# Shaping a minibinder against a Sinorhizobium phage protein

The target, a phage protein of the HK97 gp10 family: MLKIKVNADEIVAALERDTKYLAEKEMRGVVAEAANIIRDDAVQNAVEVGYSAKGPHRMPSGRIYDRKGQIPQGIYAFVEANKGSIVSAKIAFDAAKAGGAWYALIVEFGSRFMPPVPFFMRALSEKQADALKAAQKRLSEAVGRMLK

The starting binder, 77 residues long: SVKLYFENGNPVVGIGIEGDPEFMRRVEKLLERLDDDYEEELKRLKEEYGDEVDDVEVFNDKLEDYEEPFEELLASL

Here is the predicted structure of the unmutated complex.
């Protein structure tokens, strides 16, 4: 896990004078903003890959299939229930939100016969620094509000 | 995942990849099964219909047989 520390001197003073509810709300907002930066890039990457339903295809066997769903629509972020003092957000995929794009796993991971197109993991590589910077900025602003 | 926690009284934001090794093994096993089924079906079709059989279309057809297993795997997250 990559870690970047935010200067906490101002937060220590705020915690001595603050209500736990307000600090918790601000911290949840920090992780949500960072997670959404990564999530938005994963959505963009999925759109650029172009793995969407293209309509019926005819096979030599006579079978016709039509892939349903849109992978980008299944990518979402959420803030988990806190675990003690740890505030966490996740970026995840839900096939139902993507209209049944069950094939998203093979697109991300590939196989012997299908090269991977890692729209999800690429977003982490591309936006990790921006997400951390945004989290640091938002945390600093929240500390400033609490320190009045 | 993105986490905010306190380390020695300081807030720390970390970004990490959370993977369930068992989930990843199930994904790998399912993909390998698909690949094996595809190879077998492609061989059979080429024997019956000759080399004009489109291997990309055969793969996509076989992939559609795996909708339910993949949906079950995704639901387990």
């Amino acid at each position: 896990m990559l870690k970047i520390k935010v200067n906490a001197d101002e937060i220590v003073a705020a915690l001595e004078r603050d209500t736990k509810y307000l600090a918790e709300k601000e911290m949840r907002g920090v992780v949500a903003e960072a997670a959404n930066i990564i999530r938005d890039d994963a959505v963009q990457n999925a759109v650029e890959v172009g793995y969407s339903a293209k309509g019926p295809h005819r096979m030599p066997s006579g079978r016709i299939y039509d892939r349903k769903g849109q992978i980008p629509q299944g990518i979402y972020a959420f803030v988990e229930a806190n675990k003690g003092s740890i505030v966490s957000a996740k970026i995840a995929f839900d096939a139902a939100k993507a209209g049944g794009a069950w094939y998203a796993l093979i697109v991300e991971f590939g196989s012997r016969f299908m090269p991977p197109v890692p729209f999800f993991m690429r977003a982490l590589s591309e936006k990790q620094a921006d997400a951390l910077k945004a989290a640091q900025k938002r945390l600093s602003e929240a500390v400033g509000r609490m320190l009045k | 995942s993105v986490k905010l926690y306190f380390e020695n009284g300081n807030p720390v934001v970390g970004i990490g990849i959370e993977g369930d090794p068992e989930f990843m093994r199930r994904v790998e096993k399912l993909l390998e099964r698909l690949d094996d089924d595809y190879e077998e079906e492609l061989k059979r079709l080429k024997e019956e219909y000759g080399d004009e059989v489109d291997d990309v279309e055969v793969f996509n057809d076989k992939l559609e047989d795996y909708e339910e297993p993949f949906e079950e795997l995704l639901a387990s997250l």

The binder's N-terminal loop and strand lie across target residues including I4, I86 and L132. Its helix 1 meets target F109, R112 and F113, while helix 2 covers target W102 and L105 and reaches a loop bearing target R63 and R67.

All structures here are computed, and every verdict on binding comes from a prediction, not a measurement. Each mutant is compared with the working design, the best binder so far. Replacements always refer to binder residues.

## The helices and the terminal loops

Q: Binder E64 touches target Y65 and R67, binder E71 rests on target W102, and binder L77 has no steady partner. Is binding predicted to be better with E64→D/E71→R/L77→Q?

A: Yes, better, and this becomes the working design. D64 forms salt bridges with target R63 and R67. R71 stays on target W102 and hydrogen-bonds to the target backbone at G100, as Q77 does at F93. The added polar contacts probably help, though no single replacement can be credited.

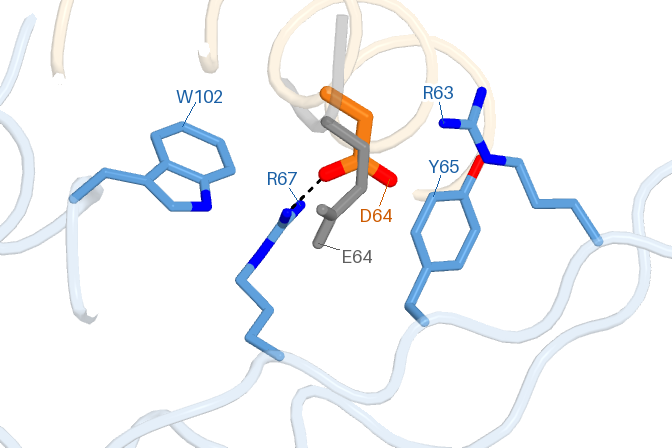
E64→D, with the old side chain gray, the new one orange, and target R63, Y65, R67 and W102 blue. Only one of the repeated predictions is pictured each time, with dashes for its possible hydrogen bonds; the text goes by what most predictions agree on, which may be fewer bonds.

Q: Binder Y38 lies against target F113, and binder Q77 bonds to the backbone of target F93. Does predicted binding get worse or better with Y38→E/Q77→Y?

A: Much worse, most likely. No reliable complex emerges, so contacts cannot explain the result. Putting a charge where an aromatic ring covered target F113 is one plausible cost.

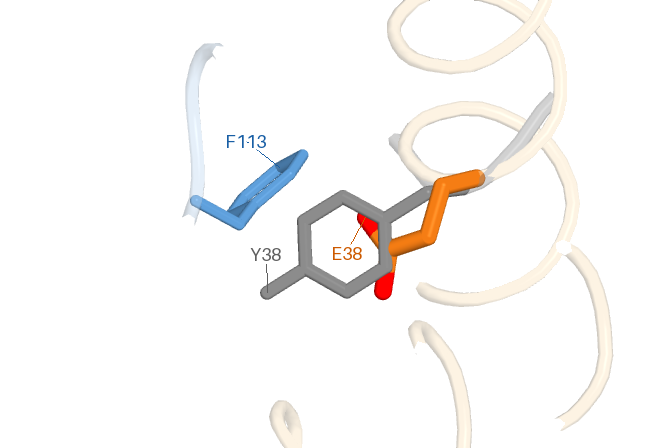
Y38→E beside target F113.

Q: Binder Y5 touches target I86, and binder E67 touches target W102. Up, down or flat: where does Y5→E/E67→W send predicted binding?

A: Sharply down. The binder cannot be placed with confidence, leaving it unclear whether the lost ring or the added bulk matters more.

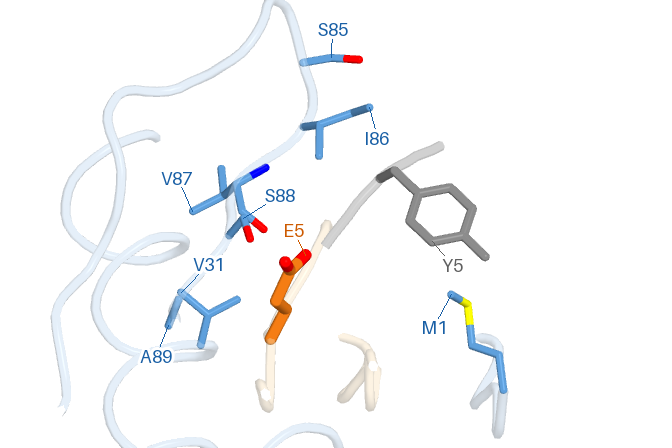
Y5→E laid onto the earlier design's pose, near target I86, V87 and S88.

Q: Binder E67 contacts target W102, binder L73 contacts target L105, and binder L74 touches both, plus target F93. Does E67→L/L73→Y/L74→T make the modelled association less stable?

A: Yes, far less stable, with no dependable pose to inspect. A small, polar threonine may cover this hydrophobic patch poorly, but the other replacements could also be responsible.

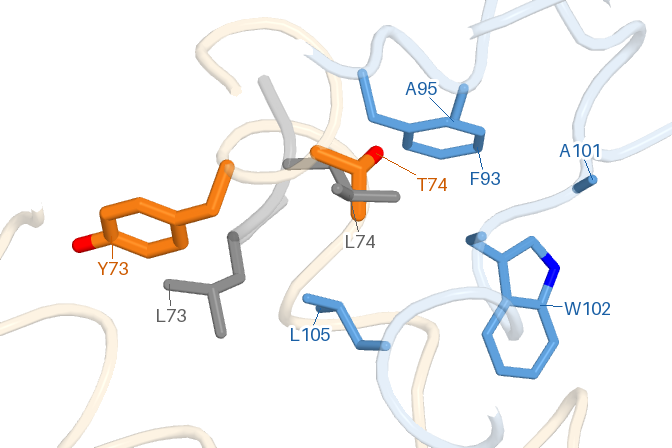
L74→T and L73→Y near target F93, W102 and L105.

## The N-terminal segment and helix 1

Q: Binder V12 rests on target K3, while binder L34 only grazes target I106. Is V12→I/L34→F expected to improve or worsen binding?

A: It improves predicted binding, and both replacements are carried forward. The pose shifts: F34 settles against target I106, I12 has no steady partner, and binder E18 pairs backbones with target K3. The larger ring plausibly fills space that leucine left open, although its effect is not isolated.

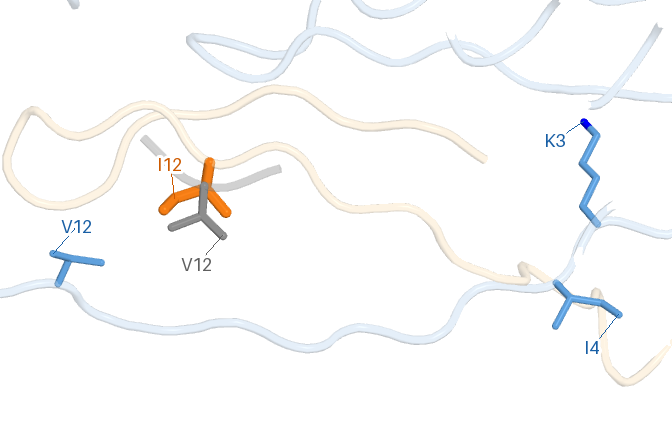
Binder V12→I with target K3, I4 and the target's own V12.

Q: Binder F6 now lies against target T19 and M27, and binder G19 scarcely reaches target K3. With F6→D/G19→L, would the binder be predicted to hold on more firmly?

A: Yes, more firmly, making this the working design. The pose shifts again, and L19 packs against target L2 and M121 while D6 makes no lasting contact. Leucine likely supplies hydrophobic surface that glycine cannot, though the rearranged binder loop may contribute too.

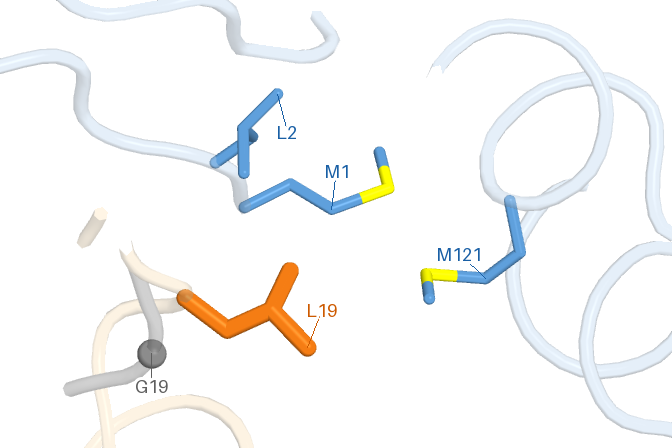
G19→L near target M1, L2 and M121, with the old binder laid onto the new pose.

## Helix 2, the strand and their neighbours

Q: In this pose, binder D64 only brushes target R67 and W102, while binder E67 and R71 lean on that tryptophan. Is binding predicted to be better with D64→N/E67→D/R71→K?

A: No, far worse. D67 still touches target W102 and adds a hydrogen bond to it, but N64 and K71 have no steady partners. These conservative-looking replacements may leave the indole ring less well covered.

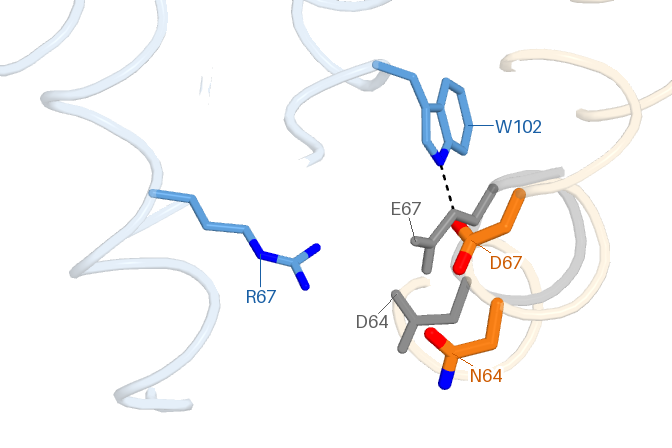
D64→N and E67→D beside target R67 and W102.

Q: Binder K3 grazes target A14, binder V56 grazes target H57 and R58, and binder F59 sits on target F113 and M114. Does predicted binding get worse or better with K3→I/V56→W/F59→W?

A: Most likely neither, so the working design stays. W56 reaches target Y51, A53 and M114, W59 adds target I106, and I3 holds nothing steadily. Contacts lost by binder V2 and L4 may offset the extra packing.

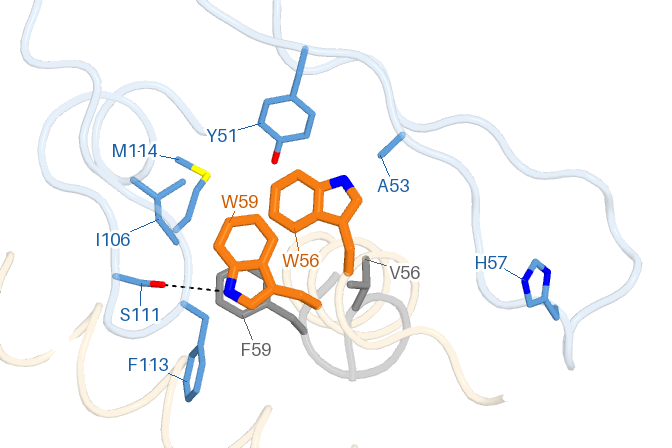
F59→W and V56→W among target Y51, A53, I106, F113 and M114.

Q: Binder I17 touches target L2, I4 and L132, and binder R71 touches target W102. Up, down or flat: how does I17→F/R71→E affect computed binding?

A: Flat, and the mutant is set aside. F17 moves to target I38, L124, Q128 and A131, apparently trading one patch for another. E71 still lies on target W102, suggesting that packing matters more there than charge.

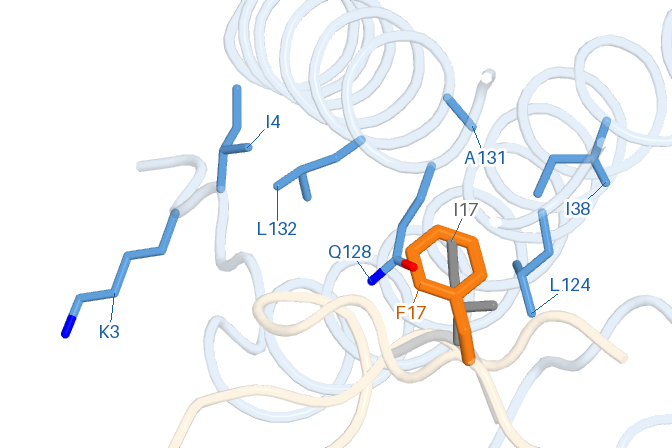
I17→F among target I4, I38, L124, Q128 and L132.

Q: Binder L31 contacts target I106, binder N60 hydrogen-bonds to target H57 and R58, and binder Q77 meets target A92 and F93. Does L31→G/N60→G/Q77→M make the predicted association less stable?

A: Yes, much less stable. G31 loses target I106, G60 makes only a backbone hydrogen bond to target R67, and M77 touches target M1, A92 and F93 without glutamine's hydrogen bond. Besides removing side chains, the flexible glycines may weaken both helices.

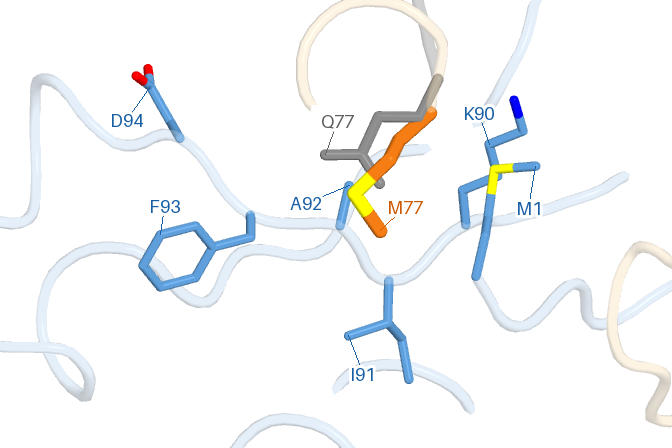
Q77→M near target M1, A92 and F93.

Q: Binder V13 touches target I11 and L139 and bonds through its backbone to target E10; binder L19 touches target L2 and M121. Does V13→G/L19→I improve or worsen modelled binding?

A: Neither; it looks neutral and is not kept. In a shifted pose, G13 has no stable contact and I19 meets target M121 and L124. The contacts do not explain why losing valine costs so little.

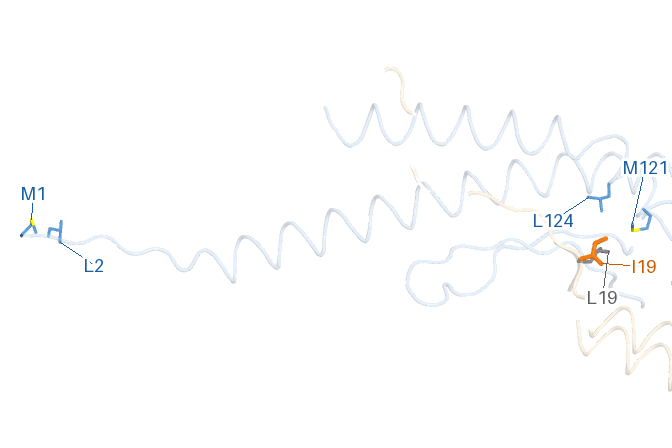
L19→I beside target L2, M121 and L124.

## The helical face and adjoining loops

Q: Binder I12 skims target E10, binder Y38 rests on target F113, and binder N60 bonds to target H57 and R58. With I12→V/Y38→F/N60→D, would the predicted hold be firmer?

A: No, less firm. V12 has no steady partner, F38 keeps target F113, and D60 switches to target Y65 and R67, forming a salt bridge with the latter. That bridge may not repay the loss of asparagine's contacts or tyrosine's hydroxyl.

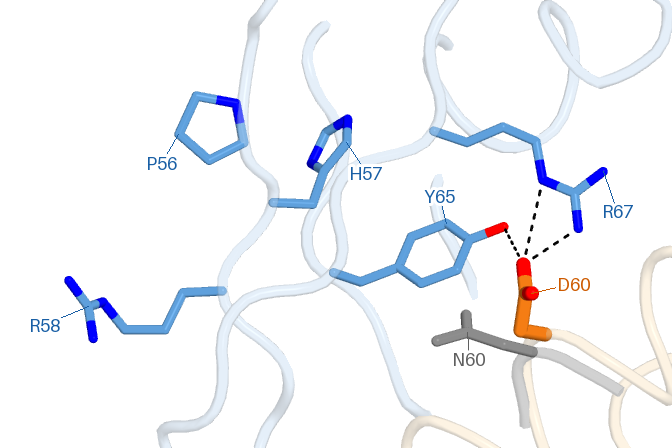
N60→D among target H57, R58, Y65 and R67.

Q: Binder D20 hardly reaches target M1, binder L63 sits against target W102 and I106, and binder L73 meets target L105. Is computed binding better with D20→A/L63→F/L73→A?

A: No, much worse. F63 adds target Y103, but A73 only brushes target L105 and A20 has no lasting contact. Alanine may leave a hydrophobic gap, and phenylalanine may fit less comfortably than leucine.

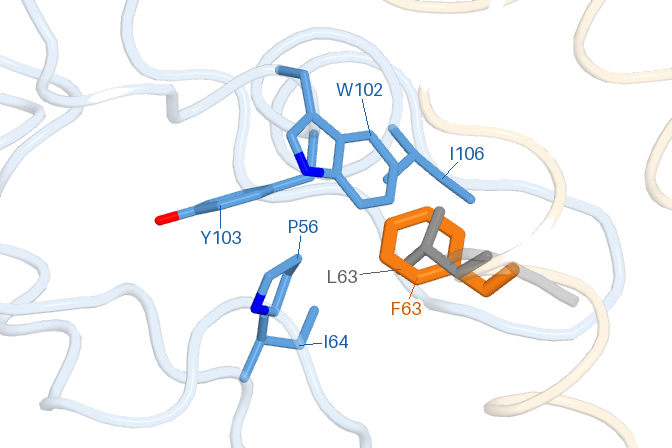
L63→F near target W102, Y103 and I106.

Q: Binder F59 contacts target F113 and M114, and binder F70 contacts target W102 and L105. Does predicted binding get worse or better with F59→W/F70→Y?

A: Worse, most likely. W59 exchanges target F113 for I106, while Y70 keeps the same partners. Since W59 also appears in a neutral mutant, a hydroxyl in the hydrophobic patch is a reasonable suspect, though that mutant's other replacements could have masked a cost.

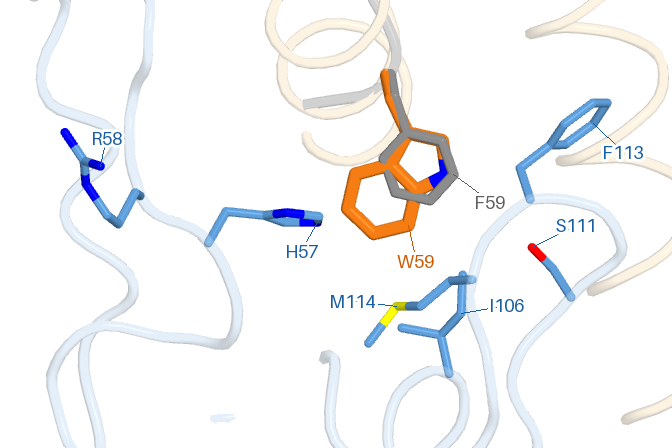
F59→W beside target I106, F113 and M114.

Q: Binder E67 leans on target W102, and binder L74 on target F93, W102 and L105. Up, down or flat: what does E67→D/L74→F do to predicted binding?

A: Far down. The pose shifts, with D67 hydrogen-bonding to target W102 instead of packing against it, and F74 adding target A95. The ring may displace the helix. Every mutant that replaces binder E67 fares badly, hinting that glutamate suits the spot, though it never changes alone.

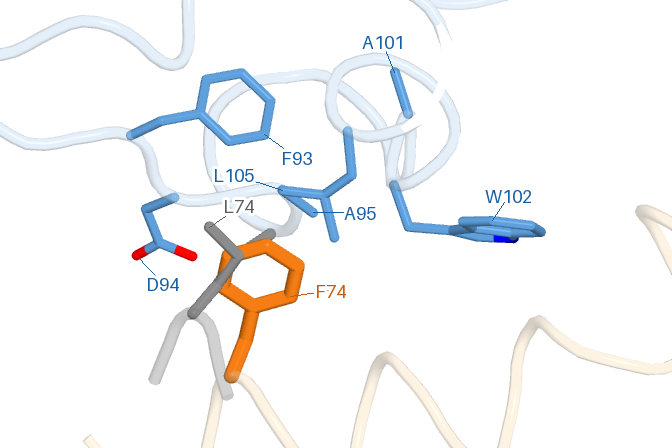
L74→F among target F93, A95, W102 and L105.

Q: Binder F34 covers target I106, and binder D36 forms a salt bridge with target R112. Does F34→D/D36→M make the modelled association less stable?

A: Yes, far less stable, and no trustworthy pose results. The likely costs are a charge facing a hydrophobic side chain and the loss of an acidic partner for arginine.

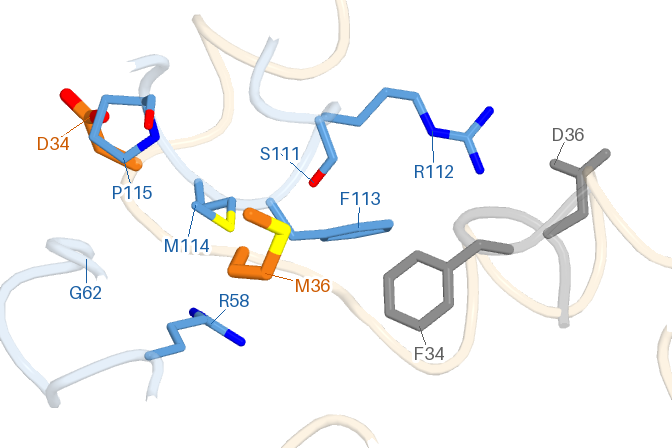
D36→M and F34→D laid onto the earlier design's pose, near target S111, R112 and F113.

Q: Binder V13 meets target E10, I11 and L139, and binder F34 meets target I106. Is V13→Y/F34→E predicted to improve or worsen binding?

A: It greatly worsens predicted binding, leaving no reliable contacts to read. Both mutants with an acid at binder position 34 fare poorly, consistent with a hydrophobic preference, but the bulk of Y13 could also interfere.

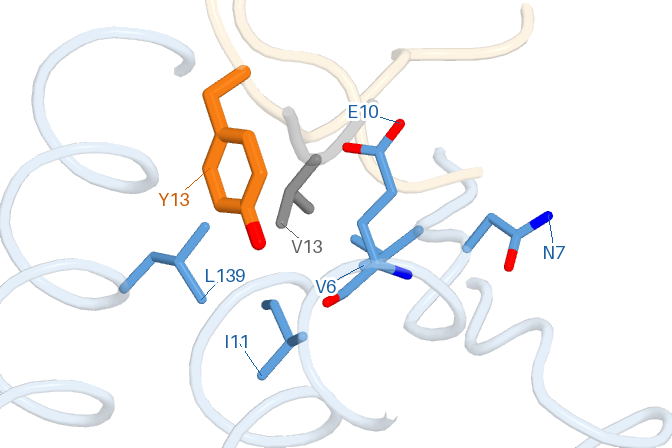
V13→Y near target E10, I11 and L139.

## The whole interface

The top-ranked design carries F6→D/V12→I/G19→L/L34→F/E64→D/E71→R/L77→Q. Its interface is confidently modelled, and it is predicted to bind far better than the start.

Its sequence: SVKLYDENGNPIVGIGIELDPEFMRRVEKLLERFDDDYEEELKRLKEEYGDEVDDVEVFNDKLDDYEEPFRELLASQ

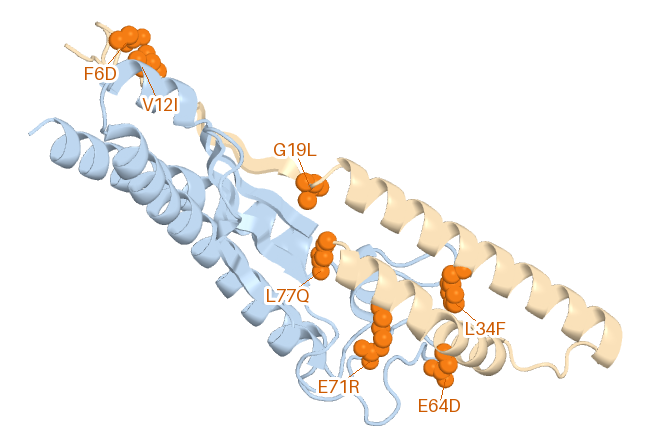
The final complex, with the target pale blue, the binder pale orange, and side chains that differ from the start as orange spheres.

Because the replacements come in groups, preferences at single positions are inferences. The predictions favor a broad hydrophobic face: binder L31, F34, L63, F70, L73 and L74 over target F93, W102, L105 and I106, with the long side chains of binder E67 and R71 against the tryptophan. Aromatic binder Y38 and F59 cover target F113.

Around that face they favor matched polar groups: binder D35, D36 and E39 by target S111 and R112, and the amides of binder N60 and Q77 bonding to target H57 and the F93 backbone, respectively. The binder strand pairs with the target's N-terminal strand and offers hydrophobic side chains at 15, 17 and 19, with some apparent latitude at the last two.

The predictions disfavor acids at binder 34 or 38, glycines at helical contact positions, a shorter side chain at 67, and small or polar residues at 73 and 74. Extra bulk at 59, 63 or 74 reaches new target residues, but no mutant carrying it improves predicted binding.